Changing a nanobody against a Streptococcus transposase

The target is a transposase from Streptococcus, possibly just one domain of it: MNSPITSIPGIGSRLGAIILAEIKTIHNFKNPNQLQAFAGLDPAIYQSGQMDNTGHMVKRGSSYLRYALIQAAKLISMYSPHFKAYLRLKISQGKHYNVAVTLVAKKLIRIIYHLLKNNQTFDEAKLR

The starting nanobody, numbered sequentially rather than by an antibody scheme: QVQLVESGGGLVQAGDSLRLSCAASGLTFGIFSMGWFRQAPGREREFVASIDSLGFTNYGTDSVKGRFAISRDNAKNTMYLQMNSLKPEDTAVYYCAADADELSGGRADYWGQGTQVTVSS

Computed backbone of the complex, before any changes:
Amino acid sequence: MNSPITSIPGIGSRLGAIILAEIKTIHNFKNPNQLQAFAGLDPAIYQSGQMDNTGHMVKRGSSYLRYALIQAAKLISMYSPHFKAYLRLKISQGKHYNVAVTLVAKKLIRIIYHLLKNNQTFDEAKLR
Amino acid sequence: QVQLVESGGGLVQAGDSLRLSCAASGLTFGIFSMGWFRQAPGREREFVASIDSLGFTNYGTDSVKGRFAISRDNAKNTMYLQMNSLKPEDTAVYYCAADADELSGGRADYWGQGTQVTVSS
Repeated sequence: MNSPITSIPGIGSRLGAIILAEIKTIHNFKNPNQLQAFAGLDPAIYQSGQMDNTGHMVKRGSSYLRYALIQAAKLISMYSPHFKAYLRLKISQGKHYNVAVTLVAKKLIRIIYHLLKNNQTFDEAKLR
Repeated sequence: QVQLVESGGGLVQAGDSLRLSCAASGLTFGIFSMGWFRQAPGREREFVASIDSLGFTNYGTDSVKGRFAISRDNAKNTMYLQMNSLKPEDTAVYYCAADADELSGGRADYWGQGTQVTVSS
């Protein structure tokens, strides 16, 4: 696997391959919001109940990409101080674990967009 | 206990520059979105700018975008607002805000007490 996303803690060869296969090329997406929508990662659906347009987007998004990102989010939350702190904060604010992990996945897909767009490796120290 | 403390406000002339700072304590700074809101007398508080934990910025109006620049220094737990080409209509109390997610829409987890910026013509 010769992709910058495998430098992300929690994304190895298997998850990396799934993520890259579902994205195909980062140039299909004008901005990170489009990639996030394609992955079906909108925590408002899981928190607020009814979201007509968002609900249709989640139902029609890539289920394989979403699954891979949720698994990666669980792993990065164990290995990255930044994501561990974020997960702990959301749980302390009363979010159910599955909601908090989905929020981690939302941040993670935006990082994936950046790394793929700029052909850069992950650097924990650059999270600002 | 979370505290956000603004500084750098003051009285300046139209066309001048000013840099606001917001020092944060009691939170894990690097995972929060940070932002600035302002409120002029008799007006509702308005969104000025935000910068999220990944460094993406957002600005409230076109007149602010291009004159103001938001930045953050996670090593110092400090957020900044560089305000250039100031106009009398920029006169307001400027508030620092922090939220774990997004700051648009006037809602935030934490607020500072504000710093006055006054721009004379």

All structures and binding effects described here come from computation, not from measurement.

The first trial makes I31V in the binder's CDR1. The starting design cannot be placed reliably on the target, so Ile31 has no known partners. When you put valine here, predicted affinity holds about level. The pose remains uncertain, and the starting sequence stays.

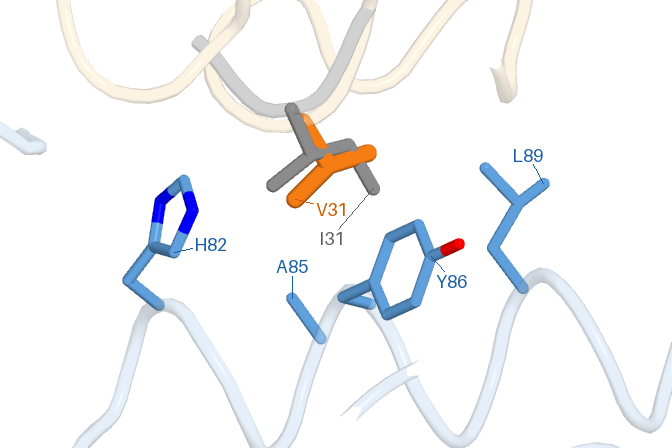
I31V near the target's His82 and Tyr86, with the old side chain gray, the new one orange and target residues blue. Only one of the repeated predictions is pictured each time, with dashes for its possible hydrogen bonds; a bond that most other predictions lack is treated as absent in the text.

Trial 2 pairs I31L with S53F in CDR2, where the old serine likewise has no defined contacts. The outcome is a predicted gain in binding, and this becomes the best design so far. A pose now emerges: Leu31 lies against the target's His82, Phe83, Lys107 and Leu127, with a backbone hydrogen bond to Lys107, while Phe53 rests on Lys107, Arg110 and Ile111. Burying nonpolar surface, including the hydrocarbon stems of lysine and arginine, probably anchors the loops, though neither change can be credited alone.

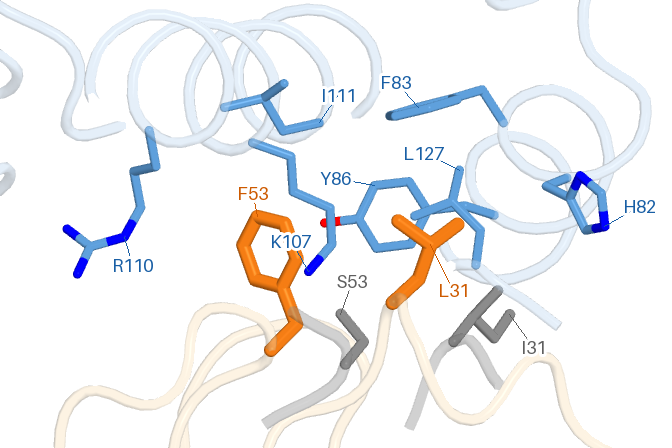
I31L and S53F with the target's His82, Phe83, Lys107, Arg110, Ile111 and Leu127.

For trial 3, consider D101E in CDR3. Asp101 leans on the target's Tyr86, hydrogen-bonds to it and forms a salt bridge with Lys90. Relative to the best design so far, modelled affinity is lowered, and the pose becomes uncertain. The charge is preserved, so the extra methylene may misplace the carboxylate in this version of the loop.

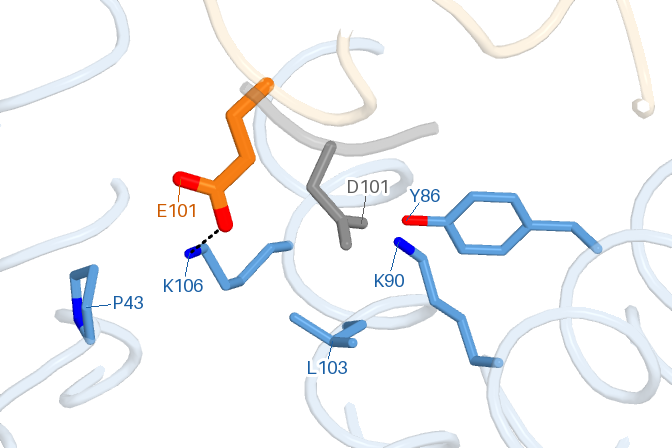
D101E with the target's Tyr86, Lys90 and Lys106.

Trial 4 makes the same extension elsewhere in CDR3, D109E, where the aspartate hydrogen-bonds to the target's Gln93. The predicted effect on binding is roughly neutral. Glu109 gives up Gln93 for a salt bridge with Lys90, apparently an even exchange, and the change is not kept.

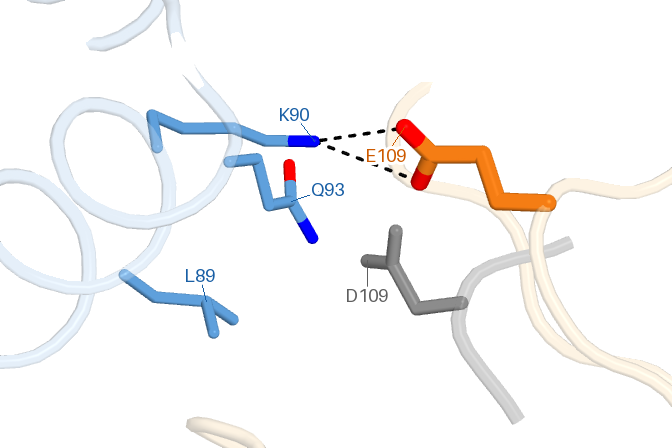
D109E with the target's Lys90 and Gln93.

In trial 5, D101A removes the carboxylate that engages the target's Tyr86 and Lys90. The model returns severely impaired binding, with no dependable pose. Alanine's methyl group can make neither the hydrogen bond nor the salt bridge, which suggests that those interactions help hold CDR3 in place.

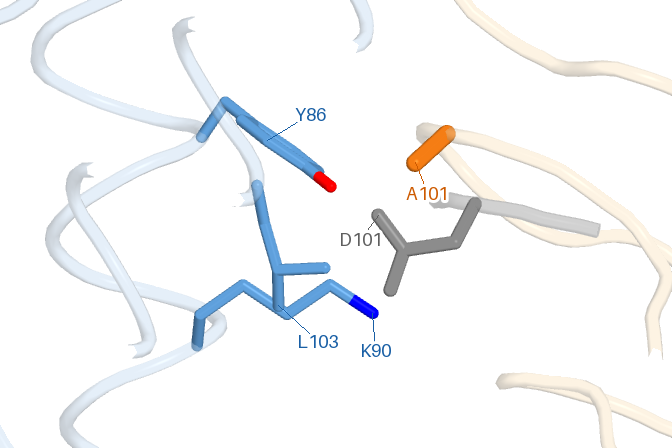
D101A with the target's Tyr86, Lys90 and Leu103.

Trial 6 is D52Y, at a CDR2 aspartate that forms a salt bridge with the target's Arg110. Predicted binding worsens, and the binder has no settled position. Tyrosine cancels the charge and adds a bulky ring, and either could be responsible.

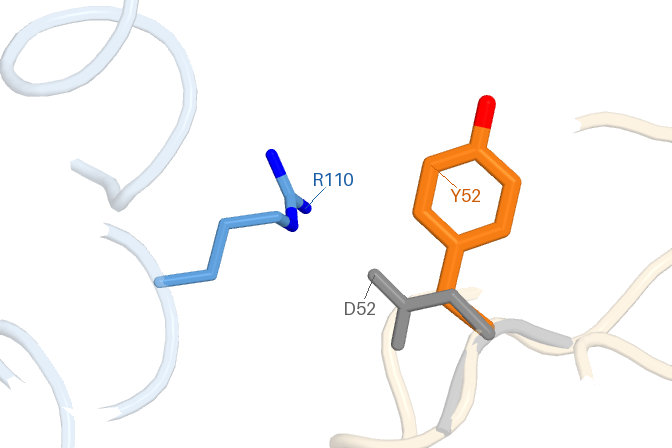
D52Y, overlaid on the earlier design's pose, beside the target's Arg110.

Trial 7, F53M, replaces the ring that sits against the target's Lys107, Arg110 and Ile111. With methionine in the binder, computed affinity falls and the docking becomes unreliable. Greasiness alone seems insufficient here, and a flat, rigid ring probably covers this patch better than a flexible chain. The trial 2 design still stands.

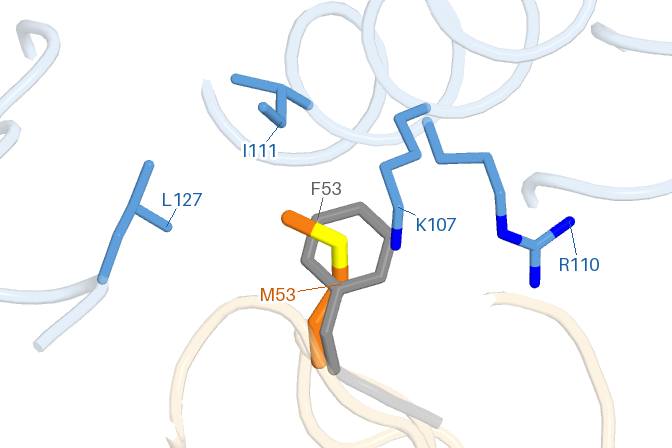
F53M with the target's Lys107, Arg110, Ile111 and Leu127.

Trial 8 makes G30S in CDR1, where the glycine shares a main-chain hydrogen bond with the target's Leu127. The result is a large predicted gain, and the serine is carried forward. Ser30 now touches Arg128, the target's last residue, and its neighbors rearrange. The binder's Leu31 leaves Phe83 and Leu127 for Ala85 and Tyr86, its Phe53 picks up Leu127, and its Thr28 comes away from His82. Serine restricts the backbone more than glycine does, so the benefit may lie in reseating the loop as much as in the new contact.

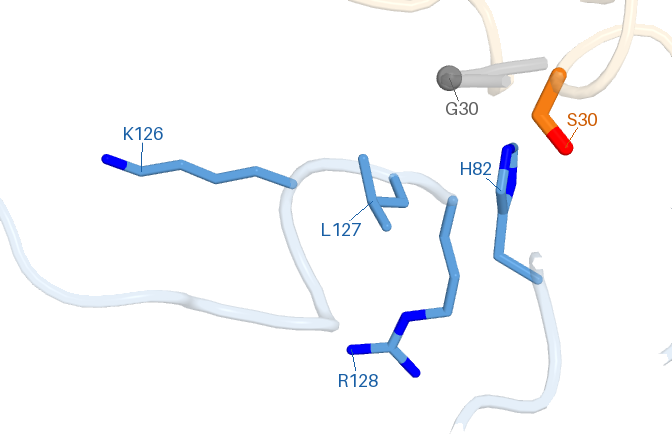
G30S with the target's His82, Leu127 and Arg128.

Trial 9 combines A100M and D101E. The backbone of Ala100 hydrogen-bonds to the target's Lys107, and Asp101 still holds Tyr86 and Lys90. Modelled affinity is sharply lowered, and no trustworthy pose remains. Methionine may crowd the interface, but D101E was already unfavorable alone, so the blame cannot be apportioned.

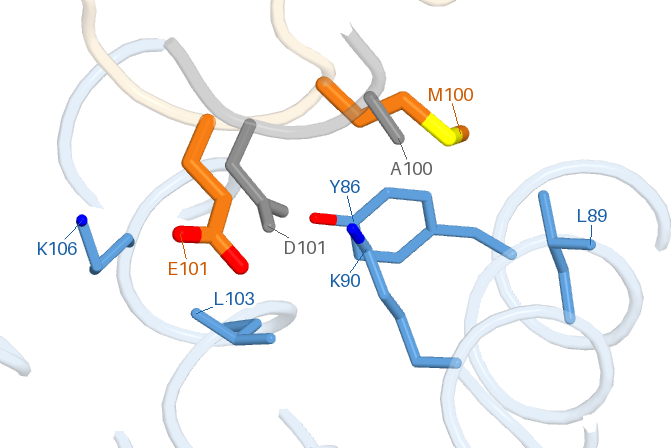
A100M and D101E with the target's Tyr86, Leu89, Lys90 and Lys106.

Trial 10, D101S, puts a small hydroxyl side chain in place of the acid paired with the target's Tyr86 and Lys90. The computed effect is strongly detrimental, and the pose is again uncertain. Serine can hydrogen-bond yet fails as alanine did, pointing to a need for negative charge, sufficient reach or both.

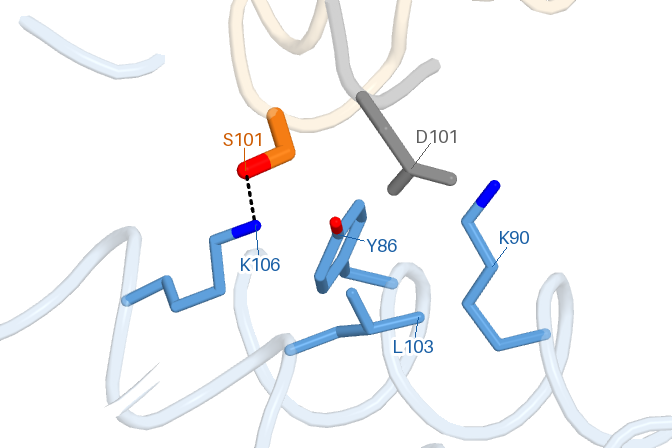
D101S with the target's Tyr86, Lys90 and Lys106.

Trial 11 brings together S30F and L31I. Ser30 touches the target's Arg128, and Leu31 nestles against His82, Ala85 and Tyr86. The prediction is for greatly impaired binding. Phe30 takes up His82, Phe83 and Leu127, while Ile31 keeps only Tyr86 from leucine's patch, with a backbone hydrogen bond to Lys107. The binder's Phe53 loses Leu127, and the hydrogen bond from framework Asn74 shifts from the backbone of the target's Arg128 to that of Leu127. The large ring may displace its neighbors, or the branching of isoleucine may fit poorly.

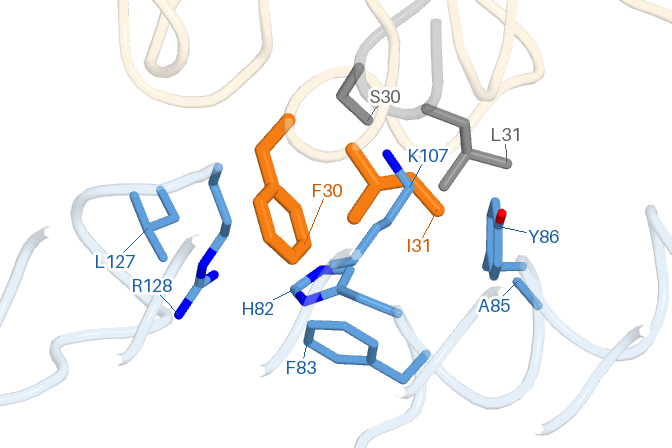
S30F and L31I with the target's His82, Phe83, Tyr86, Leu127 and Arg128.

Trial 12 changes CDR2 with F53R and L54M. Phe53 covers the target's Lys107, Ile111 and Leu127, and Leu54 meets Arg110 and Ile111. Binding is predicted to worsen greatly, and the binder cannot be placed with confidence. An arginine beside the target's Lys107 and Arg110 would plausibly be repelled, although the methionine may also contribute.

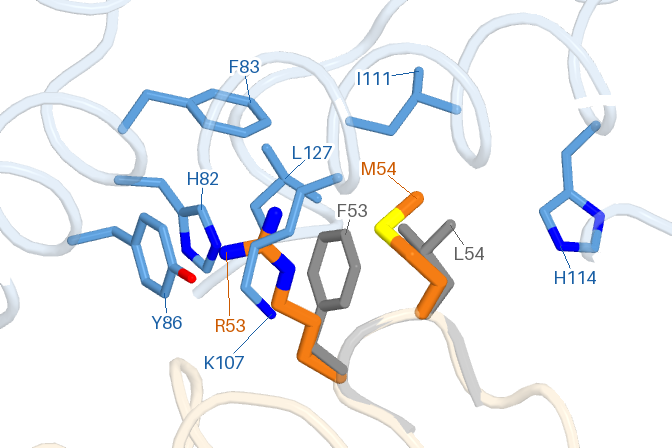
F53R and L54M, overlaid on the earlier design's pose, with the target's Lys107, Ile111 and Leu127.

In trial 13, S30V and D52Y replace the serine touching the target's Arg128 and the aspartate paired with Arg110. When both go into the binder, predicted affinity falls steeply and the pose is ill defined. D52Y was harmful on its own, so this says little about valine at position 30. The trial 8 design remains the best so far.

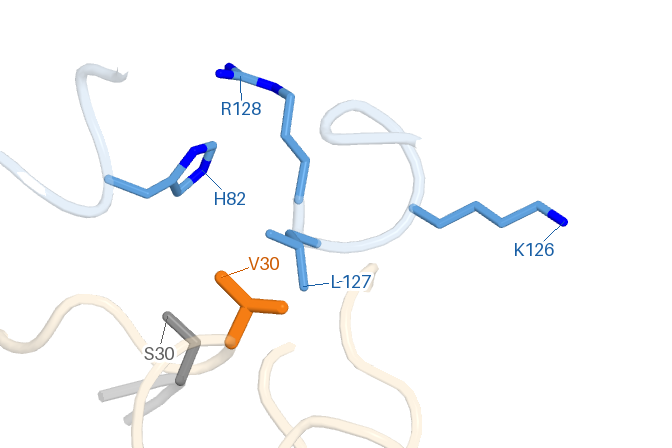
S30V with the target's His82, Leu127 and Arg128.

Trial 14 is A100S, at the alanine whose backbone hydrogen-bonds to the target's Lys107. The outcome is a gain in computed binding, and the change is kept. Ser100 instead bonds to Tyr86 through the backbone, and also hydrogen-bonds to Lys90 and Gln93. The binder's Asp101 leaves Tyr86 and Lys90 for a salt bridge with Lys106, and its Asp109 regains the hydrogen bond to Gln93. A small hydroxyl seems to suit this polar helix face, reorganizing CDR3 with little added bulk.

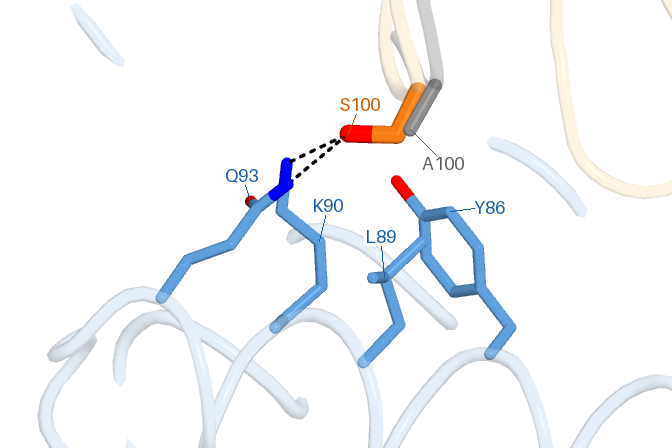
A100S with the target's Tyr86, Lys90 and Gln93.

For trial 15, take F32V with D109L. Phe32 in CDR1 rests against the target's Leu89, and Asp109 hydrogen-bonds to Gln93. Against the best design so far, modelled affinity is much lower, with no reliable pose. Valine may be too short to reach Leu89, and leucine's side chain cannot hydrogen-bond, but this trial does not separate the effects.

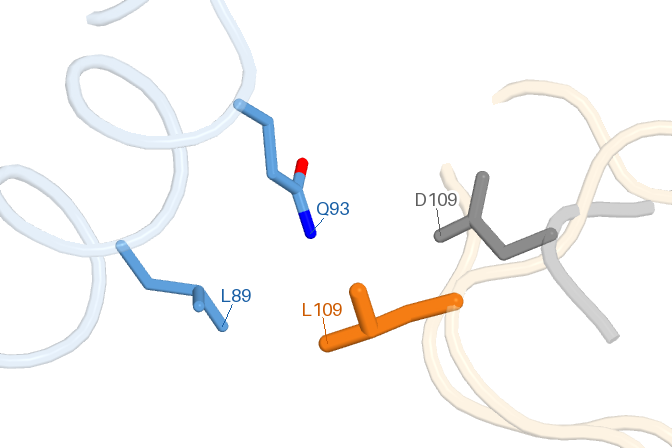
D109L with the target's Leu89 and Gln93.

Trial 16 makes L31V and L54F. Leu31 contacts the target's His82, Ala85 and Tyr86, with a backbone hydrogen bond to Lys107, and Leu54 lies against Arg110 and Ile111. The predicted effect is heavily unfavorable. Val31 retains only His82 and Tyr86, and Phe54 sits against Ile111, Phe122 and Leu127. The binder's Phe56 moves from the target's Asn31 to His114, its Asp52 loses Arg110, and its Ser30 loses Arg128. The binder appears to shift, and fresh hydrophobic contacts seemingly do not repay the ones lost.

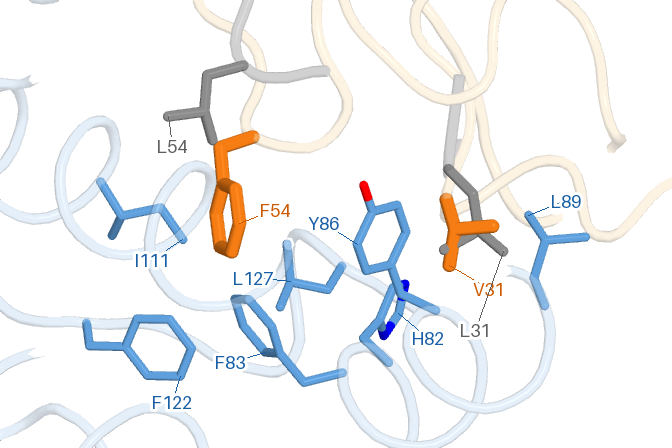
L31V and L54F with the target's His82, Tyr86, Ile111, Phe122 and Leu127.

Trial 17 combines D101E and D109E. Asp101 now pairs with the target's Lys106, and Asp109 with Gln93. The model gives improved binding, and both changes are carried forward. Glu101 lies along Lys90 and Leu103 and forms a salt bridge with Lys90, while Glu109 bridges to the same lysine and keeps its hydrogen bond to Gln93. The binder's Leu31 gains Leu89, although Ser100 lets go of Gln93. Alone and before Ser30 and Ser100 were present, D101E was unfavorable and D109E neutral. The longer acids may therefore need the rearranged loops, each other, or both.

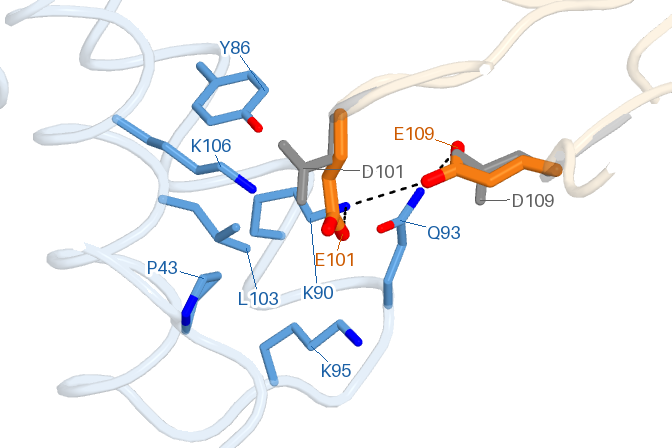
D101E and D109E with the target's Lys90, Gln93, Leu103 and Lys106.

Trial 18, F32T, replaces the ring lying against the target's Leu89. Predicted binding worsens greatly, and the change is dropped. Thr32 makes no consistent contact, the binder's Leu31 loses Ala85 and Leu89, and its Phe53 loses Leu127. A new backbone hydrogen bond from Ser100 to the target's Lys107 does not compensate. Phe32 probably braces the neighboring loops besides touching the target, which would also fit the loss seen in the trial containing F32V.

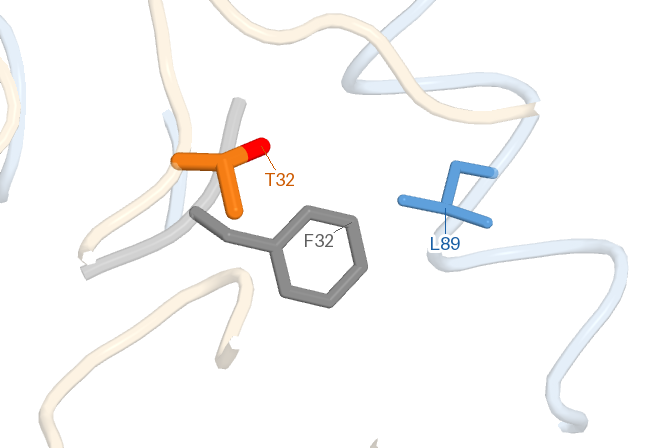
F32T with the target's Leu89.

The best design overall is that of trial 17, carrying G30S, I31L, S53F, A100S, D101E and D109E. It has a confidently modelled interface and is predicted to bind far better than the start: QVQLVESGGGLVQAGDSLRLSCAASGLTFSLFSMGWFRQAPGREREFVASIDFLGFTNYGTDSVKGRFAISRDNAKNTMYLQMNSLKPEDTAVYYCAADSEELSGGRAEYWGQGTQVTVSS

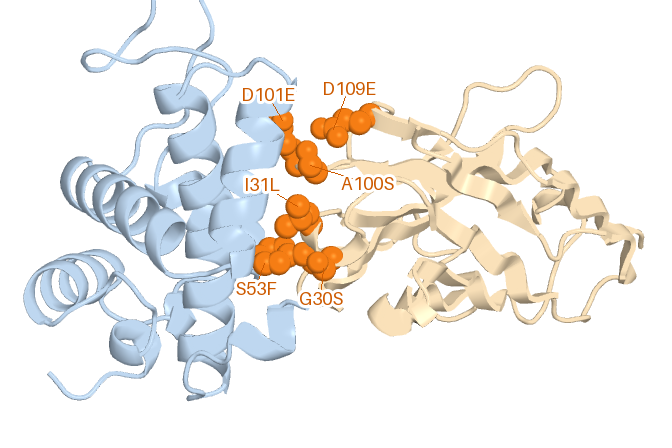
The final complex, with the target pale blue, the binder pale orange and side chains that differ from the start as orange spheres.

The predictions favor a binder that lays hydrophobic side chains on this mostly helical surface and meets its positive charges with acids. In CDR1 they favor a small serine at 30 by the target's Arg128, leucine at 31 against His82, Ala85, Tyr86 and Leu89, and phenylalanine at 32 on Leu89. In CDR2 they favor aspartate at 52 for the target's Arg110, an aromatic ring at 53 over Lys107, Ile111 and Leu127, and leucine at 54 against Arg110 and Ile111. In CDR3 they favor serine at 100 together with glutamates at 101 and 109, all converging on the target's Lys90. Other contacts are present but untested: the binder's Phe56 with the target's Asn31 and Pro32, Asn74 with Arg128, and Glu102 with Gln36 and Lys106.

The predictions argue against removing the acid at binder position 52 or 101, or giving up the ring at 32 or 53. Extra bulk at 30, 54 or 100, beta-branching at 31, positive charge at 53 and a nonpolar residue at 109 also look unfavorable, though that evidence comes from paired changes. The preferred length of the CDR3 acids depends on their surroundings, so it is worth testing again whenever nearby residues change.